# Reading a nanobody interface on an HPt domain

A phenylalanine sits on a helix of the HPt domain-containing protein from Pseudoalteromonas ulvae, the only aromatic residue in a site made of helices and a short loop. Our binder for this target is a nanobody, with binding loops CDR1, CDR2 and CDR3.

Target sequence: MFEQTIVQQLKVDVGDELSKSLMNVFINESTKIVEQLLSLPIDDQQVILLSHSLKSSAKTYGALILGNLCEQIEMSAKAGDCDALSQAMADLPDIANKTFSQAIQFT

Starting nanobody: EVQLVESGGGLVQAGGSLRLSCAASGFTLSNSLTYWYRQAPGKEREWVAAIRVGGGTRYADSVKGRFTISRDNSKNTVYLQMNSLKPEDTAVYYCNVIRKQTPIQWATYWGQGTQVTVSS

In silico complex, binder last:
């Protein structure tokens, strides 16, 4: 779920203790966004904003599988492609579960 | 054991009504997100309706004003009331439930589906 070179670069850039704190912030904030995405109707305009935000933070922390899924959600929502959006949203709980289970290990 | 059981499908004439049920056992629907999806022959699955933990509801444009999603917490059941049915509503209807298991984990459940056939 994570690109290890990105995770290691975070540790180098800010030190081990701050990197653990930032990873906890990522988990807490990203969990809130996933919960909102799962709660909203698929055609809600906030789907674009929330998926964009989660994409950006996921890629920053090296959670590239989650980041790429959020990009698909954002692109599908912008295009009005309800079929692609529905399929991507169906993958979100499993990918989020695996991502956050692995992210906890860095804290 | 966790189970979702859909029921209430069948054959109905255009303009008629059906009520689908999604009954849960092994967990509480009041703390869950529930979706109805449908899949017509030769088409991809499409979202139909959602009910939130707090009871807020949303609908796909194709069903607004005709379909109503609701939850009866005492029966641990979500319903889809389908009125003014059209042949285009013909599909297998699936109940999908997502519940938070831990602060950072969700469980997702799907029912087996129930067939709705609307004759012209």

All structures and binding outcomes here are computed, not measured. Each step makes replacements in the running best nanobody, whose residues are numbered sequentially rather than by an antibody scheme.

## CDR3 and the target helices

What happens with Lys100Thr + Pro103Leu + Trp106Tyr? Lys100 forms a salt bridge with target Glu35, and Pro103 grazes target Thr31. Trp106 lies against target Thr31, Val34, Glu35, Leu38, Ala96 and Phe100, while its backbone hydrogen-bonds to target Asn97.

Predicted binding is much weaker, and the starting design stays. No reliable pose emerges, and the blame cannot be divided among the replacements.

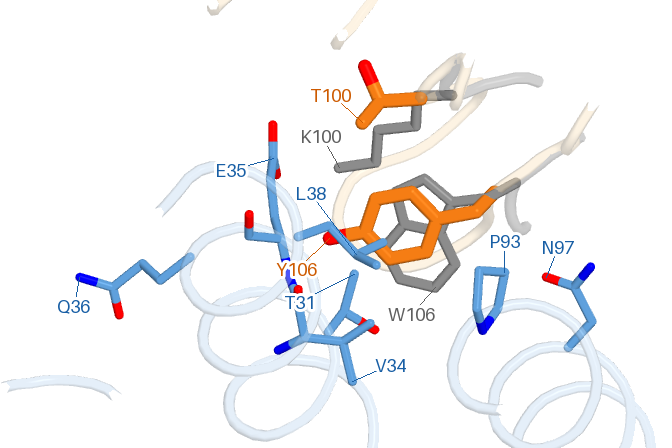
Trp106Tyr + Lys100Thr laid onto the earlier pose near target Val34, Glu35 and Leu38, with old side chains gray, new ones orange and target residues blue. Only one of the repeated predictions is pictured each time, with dashes for its possible hydrogen bonds; the description keeps to bonds found in a majority of the models.

What does Ile98Val do, where isoleucine touches target Leu38 and Pro93?

Predicted affinity is about the same, so Ile98 stays. Valine reaches only Pro93, and binder Arg52 loses its hydrogen bond to the target Ser39 backbone. Both lost contacts appear dispensable.

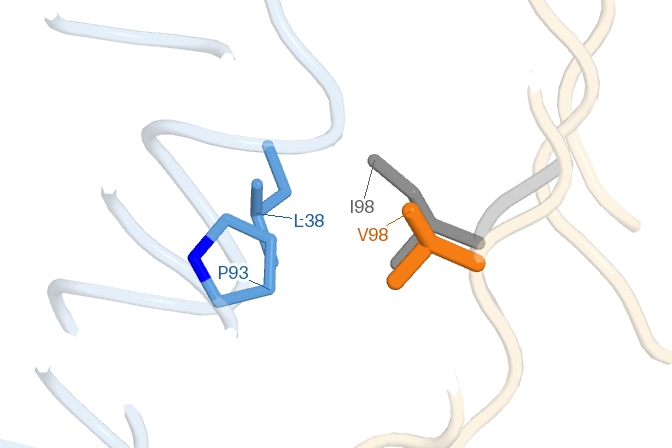
Ile98Val beside target Leu38 and Pro93.

How does Ser32Ala + Leu33Val + Gln105Tyr fare? Ser32 has no steady partner, and Leu33 rests on target Leu38 and Ser39. Gln105 lies against target Asn97, hydrogen-bonding to its backbone and to target Ser101.

Predicted binding is weaker, and the variant is dropped. Its placement is too uncertain for contacts to explain why.

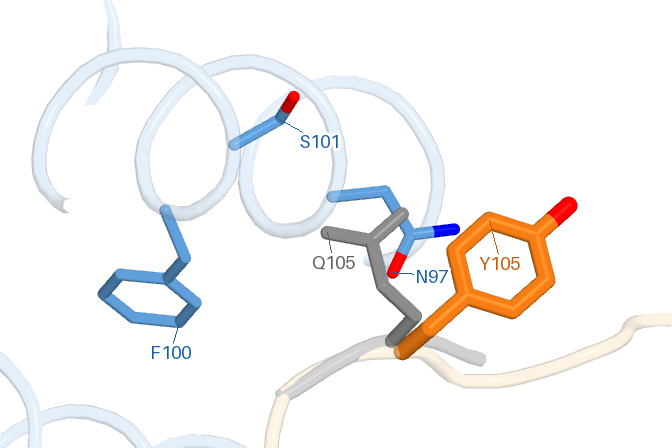
Gln105Tyr with target Asn97, Phe100 and Ser101.

What about Trp106Leu alone, exchanging the ring that spans target Val34, Leu38, Phe100 and their neighbours for a branched side chain?

Predicted affinity decreases sharply, so tryptophan remains. There is no dependable pose, but leucine is probably too small to cover this broad, largely nonpolar patch.

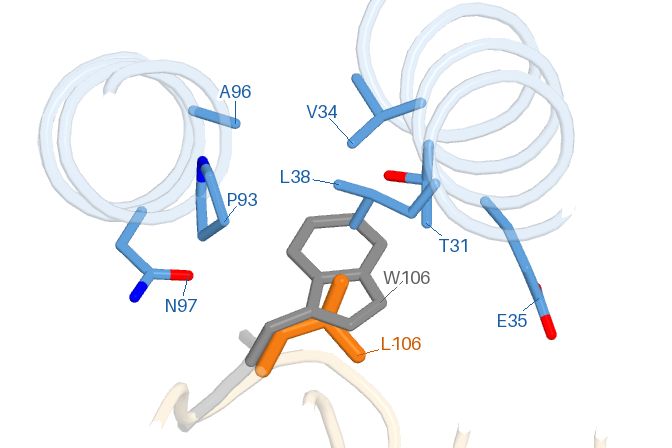
Trp106Leu laid onto the earlier pose among target Thr31, Val34, Leu38 and Ala96.

## Around the target loop and Pro93

Arg52 in CDR2 hydrogen-bonds to the target Ser39 backbone and leans on target Pro41. What follows from Arg52Tyr?

Predicted binding is stronger, and this becomes the running best. Tyr52 rests on target Ile42, and binder Tyr35 settles against target Ala90. Binder Leu33 and Arg58 lose their packing on target Leu38 and Pro41 respectively, while binder Asp61 approaches the like-charged target Asp83. The gain may therefore reflect a wider reseating as well as tyrosine's fit to the loop.

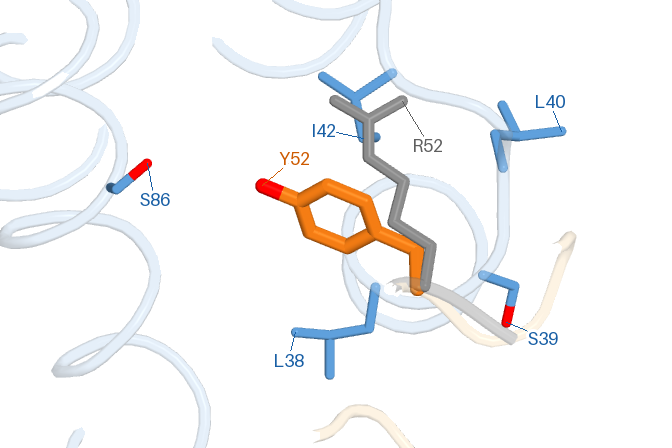
Arg52Tyr near target Ser39, Leu40 and Ile42, with the old binder laid onto the new pose.

Where does Tyr35Val + Tyr52Ile + Pro103Tyr lead? Tyr35 now touches target Ala90 and hydrogen-bonds to its backbone, Tyr52 meets target Ile42, and Pro103 brushes target Thr31.

Predicted affinity decreases greatly, and the step is discarded. The variant cannot be placed reliably. Trading tyrosines for smaller side chains may leave gaps, though no replacement is isolated.

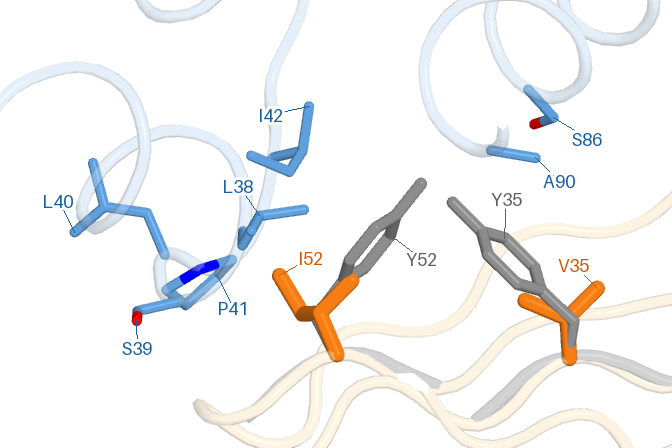
Tyr52Ile + Tyr35Val laid onto the earlier pose near target Pro41, Ile42 and Ala90.

What does Ile98Val do in this running best, where isoleucine touches only target Pro93?

Predicted binding is essentially unchanged, and Ile98 again stays. Valine keeps that contact, suggesting that isoleucine's extra carbon adds little.

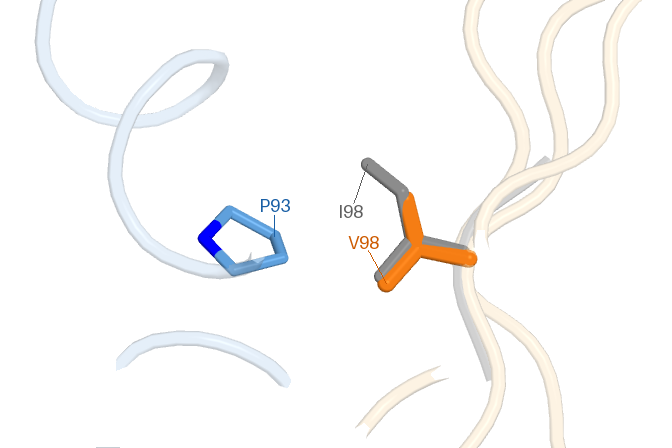
Ile98Val beside target Pro93.

And Leu33Asn + Ile98Val + Pro103Ser? Leu33 now only skims target Leu38, Ile98 sits on target Pro93, and Pro103 hardly reaches target Thr31.

Predicted affinity increases greatly, and all three replacements carry forward. Asn33 hydrogen-bonds to the backbone of target Leu38 and Ser39, while Val98 and Ser103 keep their predecessors' contacts. In the binder's framework, Tyr37 bonds to the target Ser86 backbone, and the Arg45 backbone bonds to target Gln87. Binder Tyr35 stops packing against target Ala90, and binder Glu46 takes over from Asp61 as the negative charge near target Asp83.

An amide can both donate and accept hydrogen bonds, so asparagine plausibly suits the exposed backbone at a helix end. This step alone cannot assign it the credit.

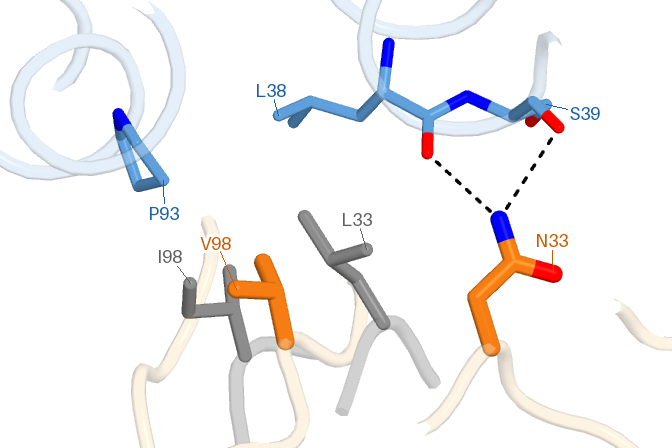
Leu33Asn + Ile98Val with target Leu38, Ser39 and Pro93.

## The three CDRs across the site

What comes of Tyr52Phe + Arg58Glu + Ile104Thr? Tyr52 now lies on target Leu40 and Pro41 and hydrogen-bonds to the target Ile42 backbone. Arg58 forms a salt bridge with target Asp43. Binder Ile104 touches the target's Thr31, Phe100 and Ile104.

Predicted binding is far weaker, so the running best stands. The pose shifts and none of the new residues holds a steady contact. Binder Asn33, Trp47 and Trp106 also lose their links to target Ser39, Cys82 and Thr31 respectively. A missing hydroxyl, repulsion from Asp43 and reduced nonpolar surface could each contribute.

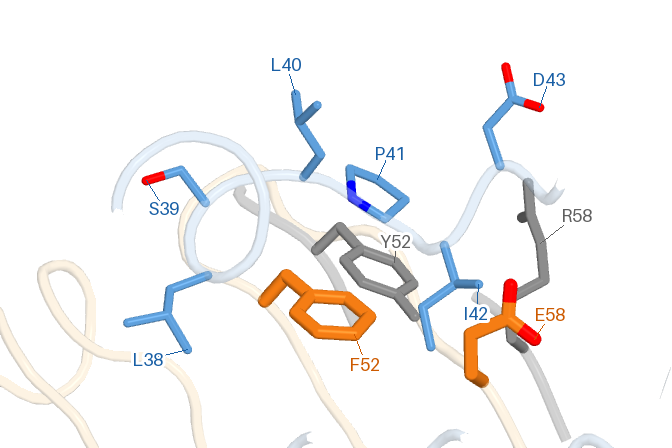
Tyr52Phe + Arg58Glu near target Leu40, Pro41, Ile42 and Asp43.

Asn33 bonds to the backbone of target Leu38 and Ser39. How does Asn33Ser compare?

Predicted affinity decreases steeply, and asparagine is kept. Serine bonds only to Leu38, and binder Tyr37, Arg45 and Trp47 lose their links to target Ser86, Gln87 and Cys82. The longer amide seems to span the helix end in a way that also seats the framework.

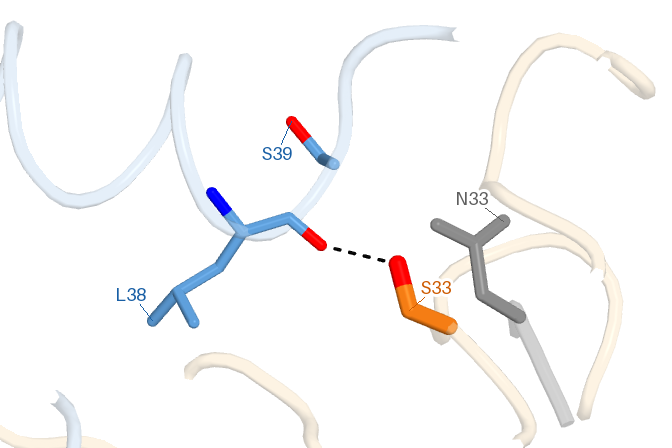
Asn33Ser beside target Leu38 and Ser39.

What is the effect of Ile104Met + Gln105Ser + Trp106His? Binder Ile104 and Trp106 share the patch around target Thr31 and Phe100, while Gln105 bonds to target Asn97 and Ser101.

The variant is set aside with much weaker predicted binding and no trustworthy pose. This fits the earlier losses on replacing Trp106, although the other replacements may matter too.

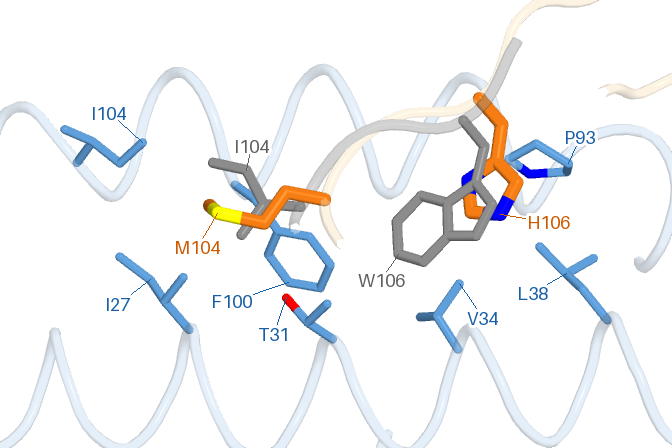
Trp106His + Ile104Met among target Ile27, Thr31, Val34 and Phe100.

How about Gln105His alone, where glutamine touches target Asn97 and bonds to its backbone and to target Ser101?

Predicted affinity holds about level, and Gln105 stays. Histidine still touches and hydrogen-bonds to Asn97, so the Ser101 bond appears optional.

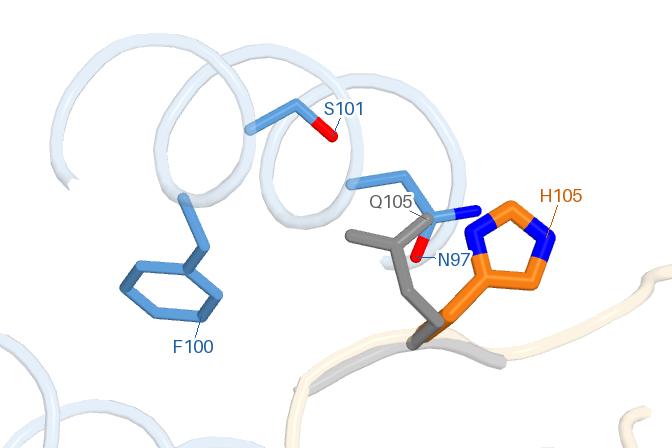
Gln105His with target Asn97, Phe100 and Ser101.

What does Asn33Gln + Tyr52Glu + Val98Ile bring? Asn33 bonds to the target backbone at Leu38 and Ser39, Tyr52 does so at Ile42, and Val98 touches target Pro93.

Predicted binding is much weaker, and nothing carries forward. Gln33 touches and bonds to Leu38 but misses Ser39. Glu52 rests on target Ser39 and Pro41 without the Ile42 bond, and Ile98 reaches Leu38 and Pro93. Binder Trp47 and Arg58 stop packing against target Cys82 and Asp43. Since isoleucine and valine were interchangeable at 98, the other replacements are the likelier causes.

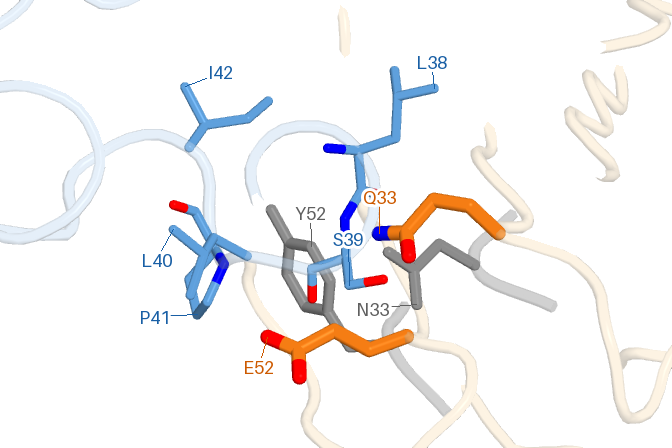
Tyr52Glu + Asn33Gln near target Leu38, Ser39, Pro41 and Ile42.

Tyr52 covers target Leu40 and Pro41 and bonds to the target Ile42 backbone. What happens with Tyr52Phe by itself?

Predicted affinity decreases sharply, so tyrosine stays. Phenylalanine touches only Pro41, and binder Asn33, Arg45 and Trp47 lose their links to target Ser39, Gln87 and Cys82. Binder Tyr37 gains contact with target Ala90 and binder Trp106 a hydrogen bond to target Glu35, without compensating. Only a hydroxyl was removed, so it probably anchors the ring to the loop.

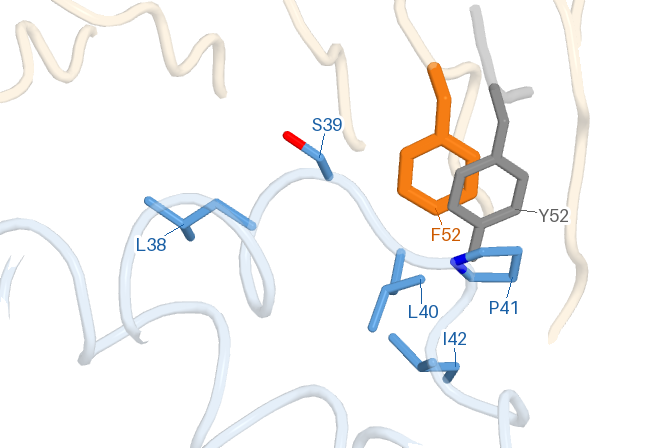
Tyr52Phe beside target Leu40, Pro41 and Ile42.

Arg58 lies against target Asp43 in a salt bridge. How does the design respond to Arg58Ile?

Predicted binding is about as strong, and Arg58 remains. Isoleucine touches target Pro41 and Asp43. Either this packing offsets the lost charge pair, or the salt bridge contributes little, as is common on protein surfaces.

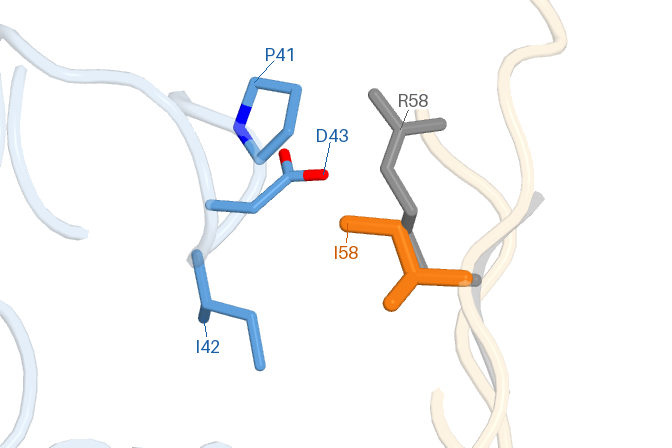
Arg58Ile with target Pro41, Ile42 and Asp43.

What of Asn33His + Tyr35His + Lys100Arg? Asn33 bonds to the backbone of target Leu38 and Ser39, Tyr35 just brushes Leu38, and Lys100 pairs with target Glu35.

A large decrease in predicted affinity leaves the running best in place. His33 touches Leu38 and Ser39 and bonds to Ser39, but loses the backbone bonds. His35 has no steady partner, and Arg100 meets Glu35 without a salt bridge. Binder Trp106 gains a bond to Glu35, while binder Tyr52 loses its bond to target Ile42 and binder Trp47 leaves target Cys82. Disrupted backbone bonding is a plausible cause, though no single replacement can be blamed.

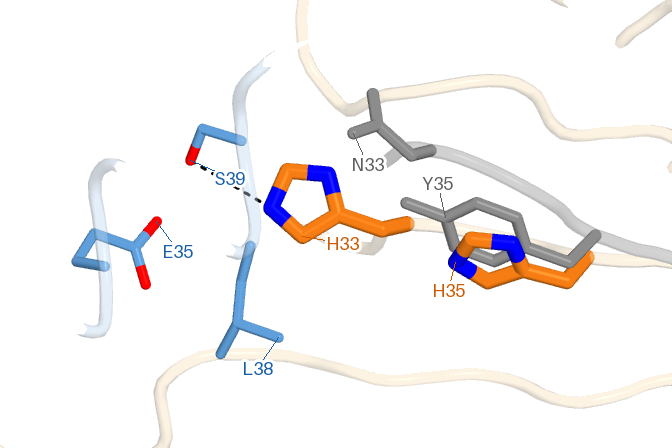
Asn33His + Tyr35His near target Glu35, Leu38 and Ser39.

Val98 rests on target Pro93. What does Val98Glu do?

Predicted binding is far weaker, and valine is retained. No convincing pose is found. The likely cost is burying a charge against a nonpolar proline ring.

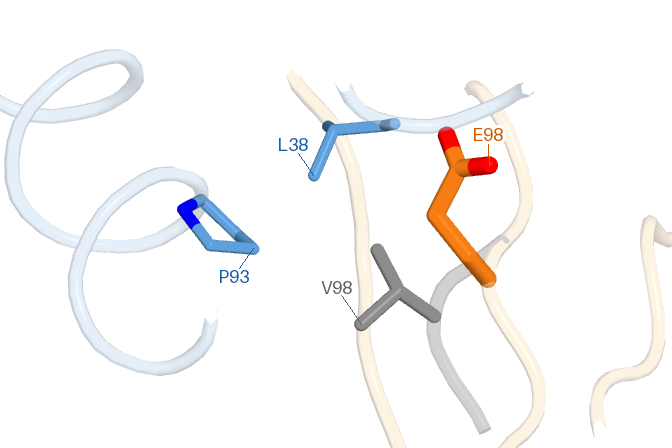
Val98Glu beside target Leu38 and Pro93.

## The whole interface

The overall best design carries Leu33Asn + Arg52Tyr + Ile98Val + Pro103Ser, and its predicted binding is much stronger than the starting design's, with a confidently modelled interface.

Final nanobody: EVQLVESGGGLVQAGGSLRLSCAASGFTLSNSNTYWYRQAPGKEREWVAAIYVGGGTRYADSVKGRFTISRDNSKNTVYLQMNSLKPEDTAVYYCNVVRKQTSIQWATYWGQGTQVTVSS

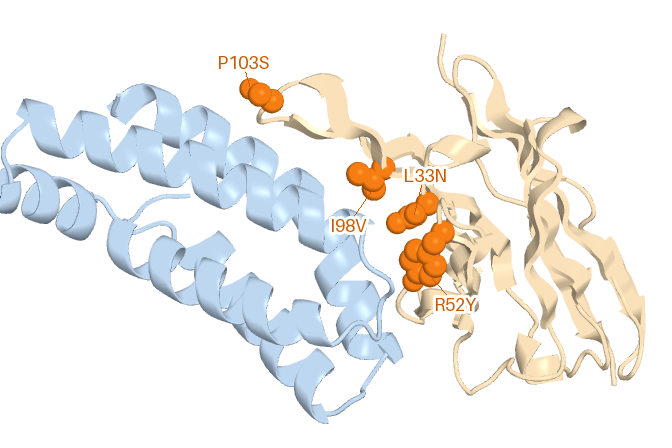
The final complex, with the target pale blue, the binder pale orange and the side chains that differ from the start as orange spheres.

The predictions favor a binder that covers the nonpolar helical patch and hydrogen-bonds to the backbone leading into the target loop. That means tryptophan at binder position 106 against target Val34, Leu38 and Phe100, asparagine at 33 for the backbone of target Leu38 and Ser39, and tyrosine at 52 for the backbone of target Ile42. Framework contacts around target Cys82, Ser86 and Gln87 accompany this arrangement.

Other binder positions allow some choice: valine or isoleucine at 98, glutamine or histidine at 105, and arginine or isoleucine at 58. Binder Lys100 and Ile104 are sensible to keep, although neither was replaced alone.

The predictions argue against a negative charge at 98, a smaller side chain at 106, and even mild-looking replacements that sacrifice bonds to the target backbone, such as serine at 33 or phenylalanine at 52.